# Shaping a minibinder for a DUF4253 protein

The surface this binder covers is made mostly of loops, with exposed aromatic rings in the middle and acidic side chains at the edges. It belongs to a DUF4253 domain-containing protein from Actinomycetes, and the sequence used may be just one domain of it. All structures and binding effects here are predicted from modelled interfaces, not measured.

Target: MTLRDDVVQMMRDRAAARVWLTTLASPTSDFDELAIAAGLAPLGRAWVSVDGGRAEHFLAGLLRVDLAYKSEVMPEHRAEWLASEFVRAFGRYDVRFATNSPDLPDRFPFGWTPATGLAFDAGLAVIGRHGAAIYWVGDED

Starting binder: SNERRYRLYRSMFDAYQEESGSLSLERQEHFLGNLKGIIEKRLEKDGRNNKKFRELLREVDDAYQEVKRRLAQ

This is the structural model for those sequences.
């Protein structure tokens, strides 16, 4: 499975942020390899494994609100749809998800492990049977 | 603007102070560490003469060190 081009473009166009979005036609061996392929720092033991439901919820919040000021940058239904498309693109089986935070980006508190040199950053990584993707948002504020 | 940034960082710390009692010490440490790091990076980029940022950093760092001390017990 692959992400649709229109989904990729809308996620790249997420306002008020710098965006990293990398998709691969083959899985990587781990999340650090995926992050490095995207130009992000490896997180090592700081990756937070999450299931698909949590991944979808995390990503929807990340798309909907600005990391720094928490203002809405995208309608909720649009953010939820994009998150669903992203998470489901890699199948139901043999898929792994991880984030840089045990928290949700649209709620307090939100603590994270940086993958960039920017003041705020957060994202979601996916490794499936036939591909991988990573979506990251950073904000210098 | 630095005034807007100051209001943001101050509001984050104020929210922390209001809600920290509901957070585990580990989550308190993580949040304060992030906020401390953000303010430190801002001071490094914009110069150390911003008294408001330095005062806020001191407050955040004091809270951070207290949480670390409690975690060590």
């Amino acid at each position: 499975m692959t992400l649709r081009d229109d989904v990729v473009q809308m996620m790249r166009d997420r306002a008020a942020a710098r965006v990293w979005l990398t998709t691969l036609a083959s899985p990587t061996s781990d999340f650090d390899e995926l992050a490095i392929a995207a130009g992000l720092a490896p997180l090592g033991r700081a990756w937070v494994s999450v299931d698909g439901g949590r991944a979808e919820h995390f990503l929807a919040g990340l798309l909907r609100v600005d990391l720094a000021y928490k203002s809405e940058v995208m309608p909720e239904h649009r953010a939820e749809w994009l998150a669903s498309e992203f998470v489901r693109a890699f199948g139901r089986y043999d898929v792994r998800f991880a984030t840089n935070s045990p928290d949700l980006p649209d709620r307090f508190p939100f603590g994270w492990t940086p993958a960039t040199g920017l003041a705020f950053d957060a994202g979601l990584a996916v490794i499936g049977r036939h591909g991988a993707a990573i979506y990251w948002v950073g904000d210098e504020d | 603007s630095n005034e807007r940034r100051y209001r943001l960082y101050r509001s984050m710390f104020d929210a922390y102070q209001e809600e920290s009692g509901s957070l585990s010490l580990e989550r308190q440490e993580h949040f304060l560490g992030n906020l401390k790091g953000i303010i430190e990076k801002r001071l490094e980029k914009d110069g150390r003469n911003n008294k408001k940022f330095r005062e806020l950093l001191r407050e955040v760092d004091d809270a951070y060190q207290e949480v670390k001390r409690r975690l060590a017990q």

The binder has 73 residues in three helices, the first two facing the target. Every change is made to the binder, always on the best design so far.

## 1. Tyr16Trp + Glu59Gln

Tyr16, in the first helix, grazes target Phe108, while Glu59, in the third, has no lasting contact with the target. Might the Tyr16Trp + Glu59Gln variant be expected to bind more poorly?

No, it should bind better, and both changes are kept. Trp16 still only grazes Phe108, and Gln59 stays clear of the target. Binder Arg5 even loses a salt bridge and Arg42 a hydrogen bond, so the contacts do not explain the gain.

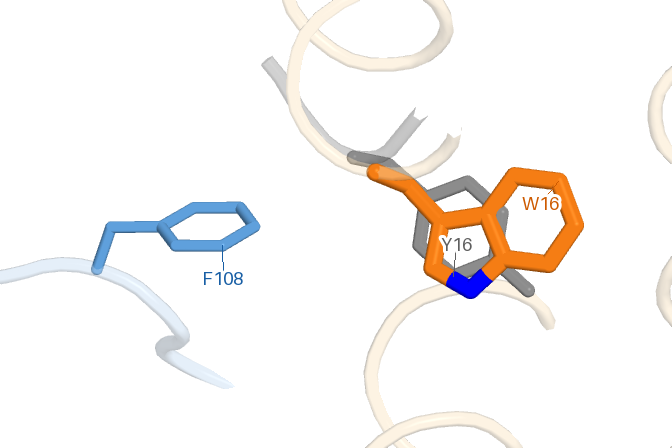
Tyr16Trp beside target Phe108, with the old side chain gray, the new one orange and the target's residues blue. Dashes in these pictures mark polar contacts in a single prediction; the text counts only contacts that most of the models share.

## 2. Ile38Tyr

Ile38, in the second helix, rests against target Trp112 and Phe120. True or false: Ile38Tyr would cost the binder some of its predicted binding.

True, and the loss is large. The variant has no reliable modelled placement on the target. A space that suits a compact aliphatic side chain may be too small for a long ring with a polar tip.

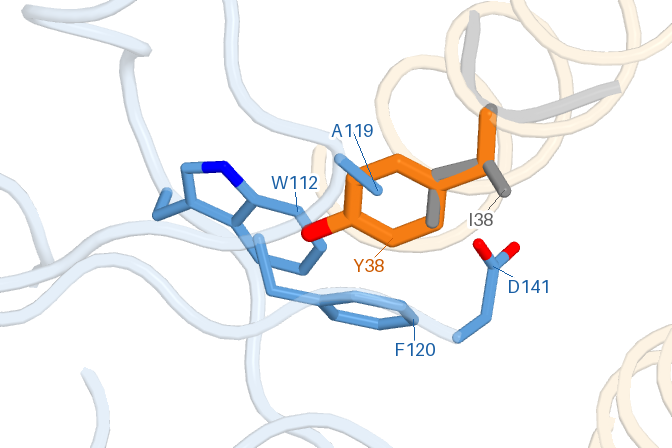
Ile38Tyr laid onto the earlier design's pose, near target Trp112, Ala119, Phe120 and Asp141.

## 3. Leu8Ile + Tyr9Phe

In the first helix, Leu8 lies against target Ala68 and Tyr69, and Tyr9 packs and hydrogen-bonds with target Asp141. Is the Leu8Ile + Tyr9Phe variant predicted to bind more tightly than the best design so far?

No, far less tightly, and again no convincing complex emerges. Isoleucine branches closer to the backbone, and phenylalanine lacks the hydroxyl for the hydrogen bond. Either could be responsible.

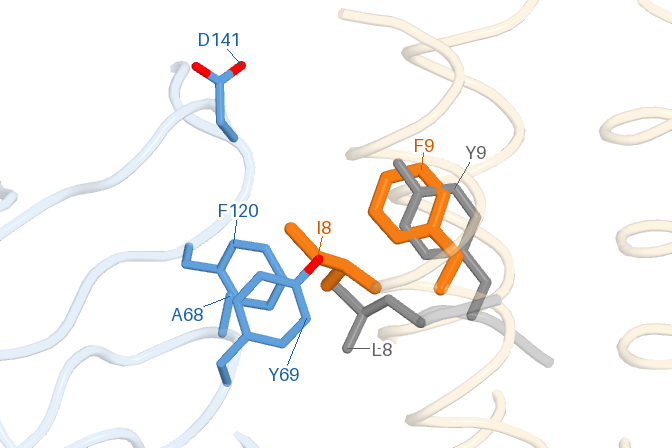
Leu8Ile + Tyr9Phe with target Ala68, Tyr69, Phe120 and Asp141.

## 4. Met12Ile

Met12, one turn further along, touches target Phe120. Is the Met12Ile variant worth pursuing for binding?

No, it is predicted to bind far worse. Ile12 meets target Phe108 instead of Phe120, and binder Leu23 loses touch with target Pro109. A shorter, branched side chain probably cannot follow methionine's path to the ring.

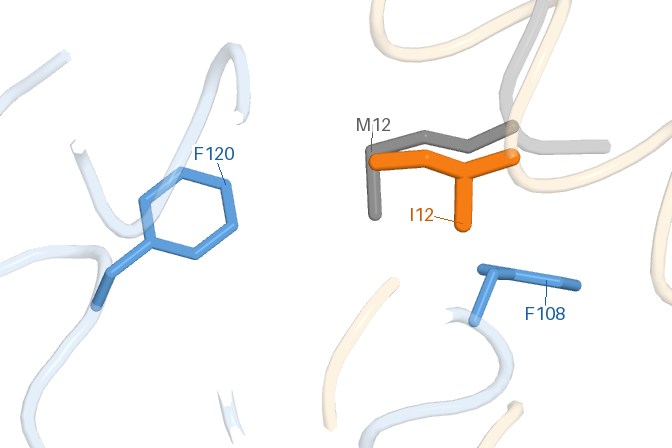
Met12Ile near target Phe108 and Phe120.

## 5. Phe31Tyr + Lys41Arg

In the second helix, Phe31 sits against target Phe108, and Lys41 hydrogen-bonds to the backbone of target Leu118. Consider Phe31Tyr + Lys41Arg. Does it raise, lower or preserve predicted binding?

It raises it, and both changes carry forward. Tyr31 keeps Phe108 and adds target Pro109, while Arg41 only brushes target Gly117, Leu118 and Ala119. Broader coverage of the loop by tyrosine is a plausible reason, but the two effects cannot be separated.

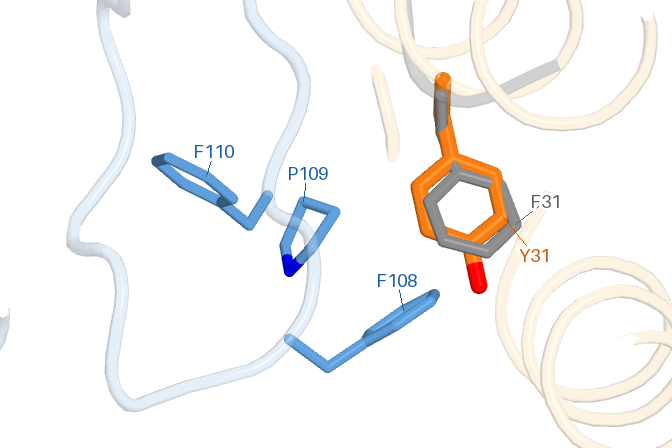
Phe31Tyr beside target Phe108, Pro109 and Phe110.

## 6. Glu19Gln + Arg27Lys

Glu19, in the first helix, leans on target Phe108, and Arg27, in the second, forms a salt bridge with target Asp103. Might Glu19Gln + Arg27Lys be expected to weaken binding?

No, binding should be similar, and the pair is not adopted. Gln19 still meets Phe108, and Lys27 keeps the bridge while also touching target Pro109. Either positive side chain seems able to serve Asp103.

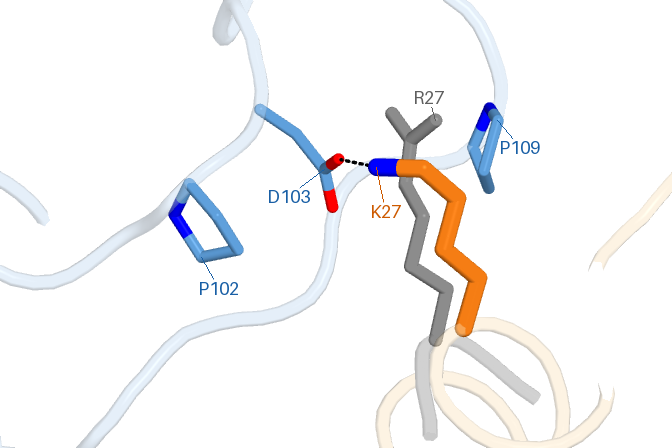
Arg27Lys near target Pro102, Asp103 and Pro109.

## 7. Leu8Phe + Arg27Lys

Leu8 now contacts target Ala68, Tyr69 and Phe120, and Arg27 still pairs with target Asp103. True or false: Leu8Phe + Arg27Lys would sacrifice some predicted binding.

True, a great deal. Phe8 touches the same three residues, and Lys27 keeps the bridge and adds target Pro109, so the contacts offer no explanation. Since Lys27 was tolerated in the previous variant, suspicion falls on the bulk of Phe8.

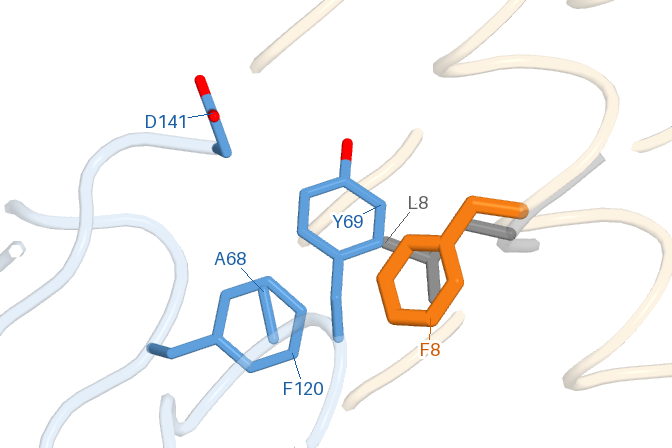
Leu8Phe among target Ala68, Tyr69, Phe120 and Asp141.

## 8. Tyr9Trp + Tyr31Phe

Tyr9 hydrogen-bonds to target Asp141, and Tyr31 covers target Phe108 and Pro109. Should the Tyr9Trp + Tyr31Phe variant bind more tightly than the best design so far?

No, it is expected to bind far less tightly. Trp9 hardly reaches Asp141, and Phe31 loses Pro109. Binder Arg5 and Arg42 also let go of Asp141, with Arg42 turning to target Glu140. The loss of this polar cluster is a likely cause, though neither change is tested alone.

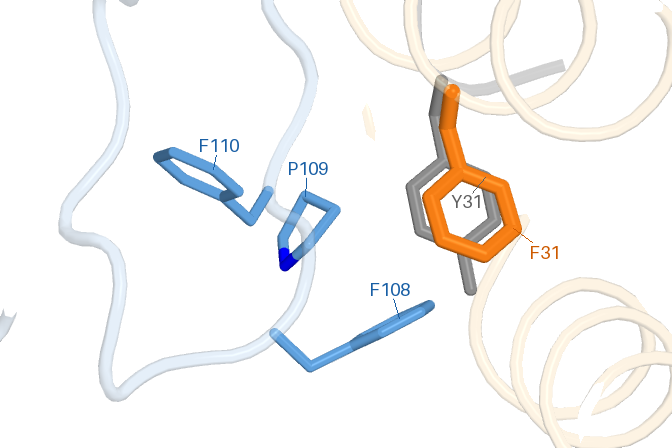
Tyr31Phe beside target Phe108, Pro109 and Phe110.

## 9. Arg41Phe

Arg41 skims target Gly117, Leu118 and Ala119. Do the predictions make Arg41Phe worth pursuing?

No, it should bind worse, even though Phe41 packs against target Ala119 and Glu140. Near the target's acidic end, a positive side chain may be worth more than extra nonpolar contact.

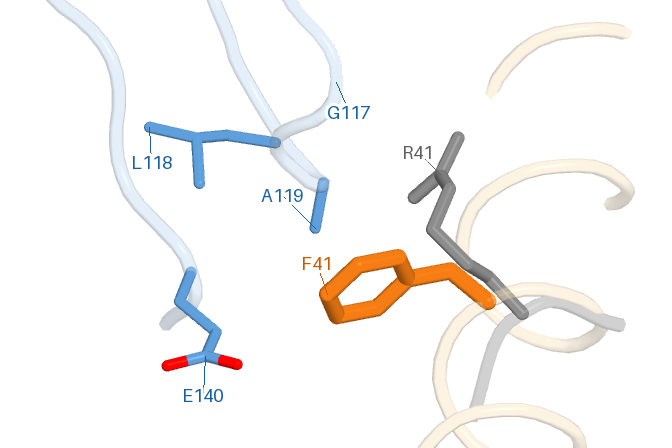
Arg41Phe near target Gly117, Leu118, Ala119 and Glu140.

## 10. His30Leu

His30, in the second helix, lies on target Gly111 and Trp112 and hydrogen-bonds to the Trp112 backbone. Consider His30Leu. Is binding predicted to rise, fall or hold?

It rises, and the change is kept. Leu30 gives up the hydrogen bond but keeps both packing partners and adds target Pro102. Binder Leu8, Arg27 and Tyr31 gain contacts with target Phe108, Pro102 and Gly111, respectively. This largely nonpolar patch probably suits leucine, which has no polar atoms in its side chain to strip of water.

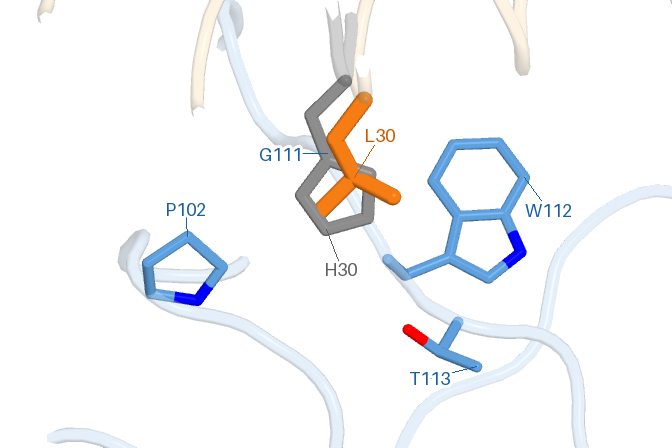
His30Leu with target Pro102, Gly111, Trp112 and Thr113.

## 11. Arg4Trp + Glu19Ile

Arg4, early in the first helix, lies against target Tyr69. Glu19 now forms a salt bridge with target Arg107 and touches target Pro109. Might the Arg4Trp + Glu19Ile variant be expected to bind more poorly?

Yes, poorer binding is expected. Trp4 scarcely meets Tyr69, and Ile19 packs against target Phe108 and Pro109 but cannot form the bridge. Binder Leu8 and Met12 both lose Phe108, so the cost may be spread along the helix.

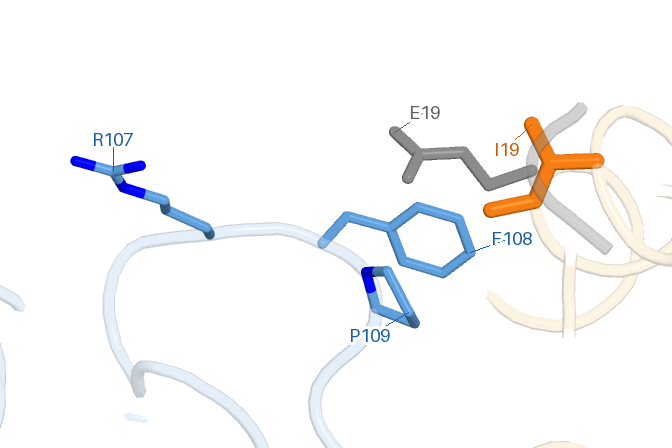
Glu19Ile near target Arg107, Phe108 and Pro109.

## 12. Met12Leu

Met12 now spans target Phe108 and Phe120. True or false: Met12Leu would give up some predicted binding.

True, binding falls. Leu12 makes no lasting contact with the target, and binder Leu8 loses Phe108. Together with the isoleucine result, this suggests that the site needs methionine's length and flexibility as well as its nonpolar character.

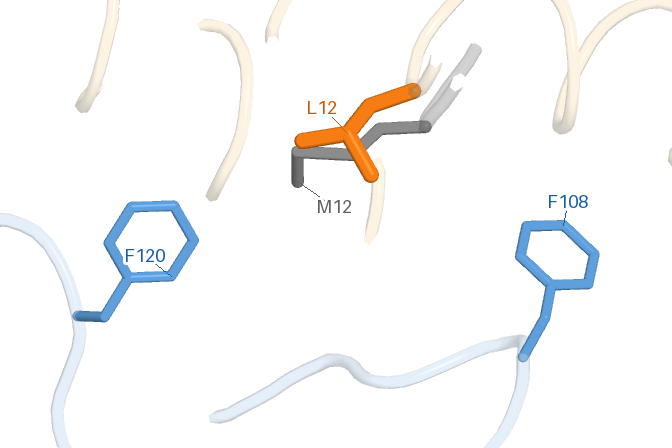
Met12Leu near target Phe108 and Phe120.

## 13. Leu8Asp

Leu8 nestles against target Ala68, Tyr69 and Phe108. Is the Leu8Asp variant predicted to bind more tightly than the best design so far?

No, far less tightly. Asp8 only grazes Tyr69, and binder Arg4, Tyr9 and Met12 each lose a packing contact, although Arg5 gains some interactions. A short, charged side chain probably leaves this nonpolar site unfilled and is costly to bury.

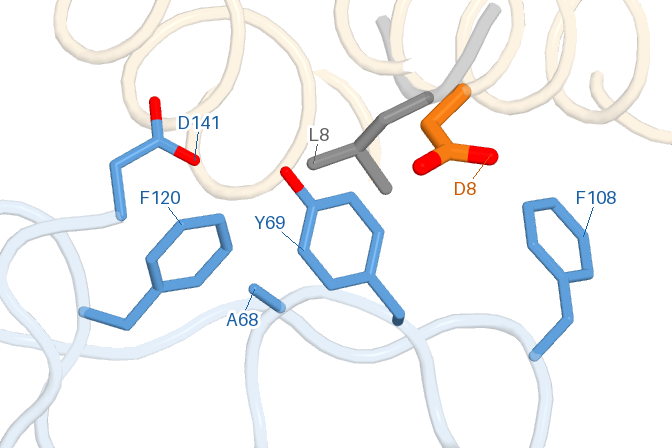
Leu8Asp among target Ala68, Tyr69, Phe108, Phe120 and Asp141.

## 14. Arg42Lys

Arg42, in the second helix, forms a salt bridge with target Asp141. Is Arg42Lys worth pursuing for binding?

No, it is predicted to bind worse. Lys42 has no stable contact with the target, and a new bridge from binder Arg5 to Asp141 does not make up the difference. Arginine's longer reach and broad charged tip seem to matter here.

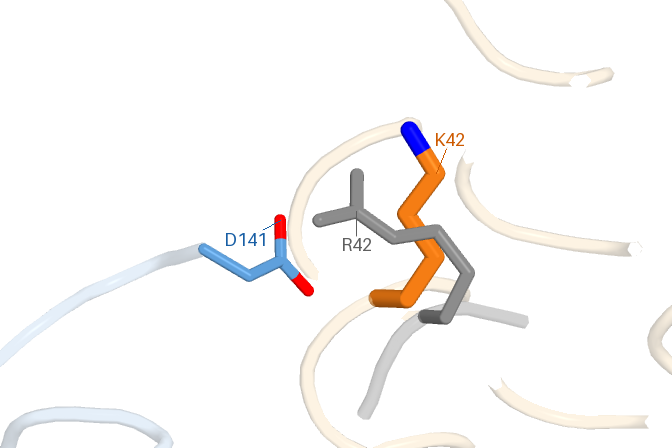
Arg42Lys near target Asp141.

## 15. Leu8Val

Leu8 has target Ala68, Tyr69 and Phe108 as its partners. Consider Leu8Val. Does it raise, lower or preserve modelled binding?

It lowers it. Val8 retains only Tyr69, and binder Met12 loses Phe108 as contacts shift across the interface. Valine is nonpolar but probably too short to fill the site.

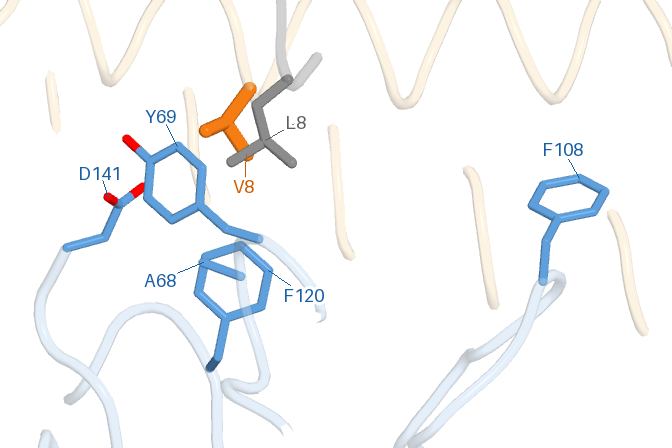
Leu8Val among target Ala68, Tyr69, Phe108, Phe120 and Asp141.

## 16. Arg5Phe + Glu19Asn

Arg5 packs against target Asp141 and hydrogen-bonds to its backbone, while Glu19 engages target Arg107 and Pro109. Might Arg5Phe + Glu19Asn be expected to weaken binding?

Yes, weaker binding is expected. Phe5 touches Asp141 without the hydrogen bond, and Asn19 trades its partners for target Phe108. Binder Leu8, Tyr9 and Met12 also lose packing. Either missing polar link could have loosened the first helix.

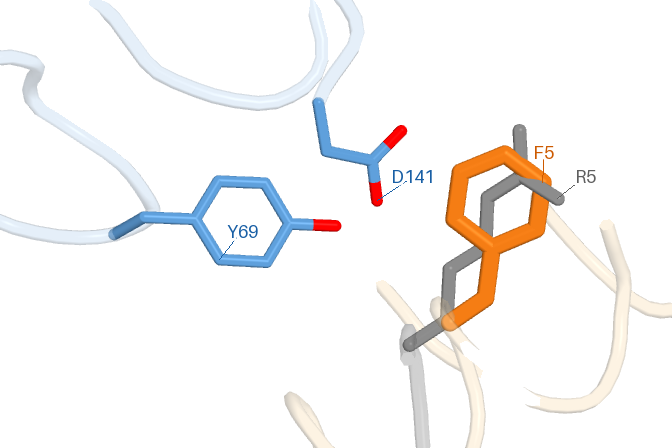
Arg5Phe near target Tyr69 and Asp141.

## 17. Arg4Ile + Leu8Lys

Arg4 and Leu8 share target Tyr69, and Leu8 also meets target Ala68 and Phe108. True or false: Arg4Ile + Leu8Lys would cost some predicted binding.

True, binding declines. Both new residues touch Tyr69, and Lys8 hydrogen-bonds to the Ala68 backbone. However, Lys8 misses Phe108, and binder Met12 loses both its target rings. The new hydrogen bond seems a poor exchange for that packing, though Ile4 may share the blame.

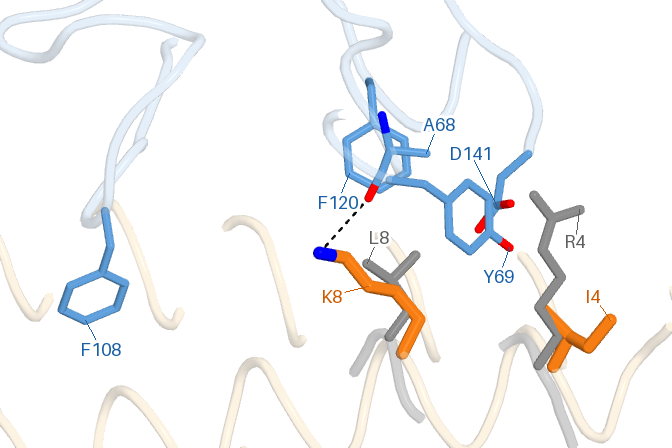
Arg4Ile + Leu8Lys with target Ala68, Tyr69, Phe108, Phe120 and Asp141.

## What this target wants

The best design overall is variant 10, carrying Tyr16Trp + His30Leu + Phe31Tyr + Lys41Arg + Glu59Gln. It is predicted to bind far better than the starting design, with a confidently modelled interface.

Final binder: SNERRYRLYRSMFDAWQEESGSLSLERQELYLGNLKGIIERRLEKDGRNNKKFRELLRQVDDAYQEVKRRLAQ

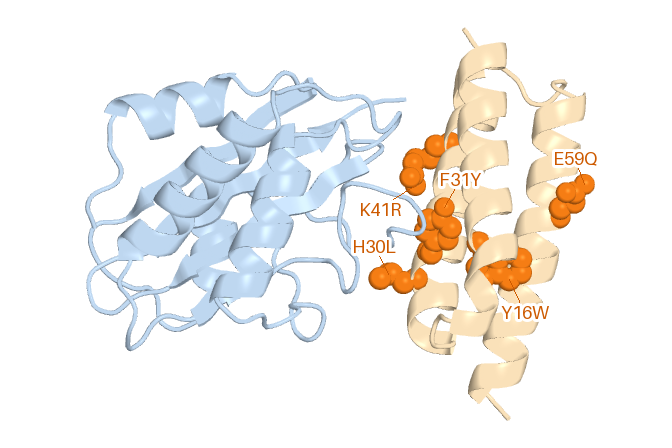
The final complex, with the target pale blue, the binder pale orange and the side chains that differ from the start as orange spheres.

The predictions favor a closely fitted nonpolar center. On the binder, that means leucine at position 8 against target Ala68, Tyr69 and Phe108, methionine at 12 between target Phe108 and Phe120, and isoleucine at 38 against target Trp112 and Phe120. Leucine beats histidine at 30, beside target Pro102 and Trp112. Tyrosine at 31 covers the target loop from Phe108 to Gly111, though its benefit, like those of Trp16 and Gln59, is never isolated.

Around this center, the predictions favor polar partners, especially binder Arg5, Tyr9 and Arg42 for target Asp141. Of these, only Arg42 is tested alone. Binder position 41 prefers arginine to phenylalanine, while position 27 appears to accept arginine or lysine opposite target Asp103. Binder Glu19 pairs with target Arg107 in the final model, although glutamine is tolerated in an earlier design.

The predictions argue against large rings at binder positions 8 and 38, short or charged residues at 8, branched ones at 12, and anything that breaks up the cluster around target Asp141. Even swaps as mild as methionine to leucine or arginine to lysine can cost predicted binding where the fit is close.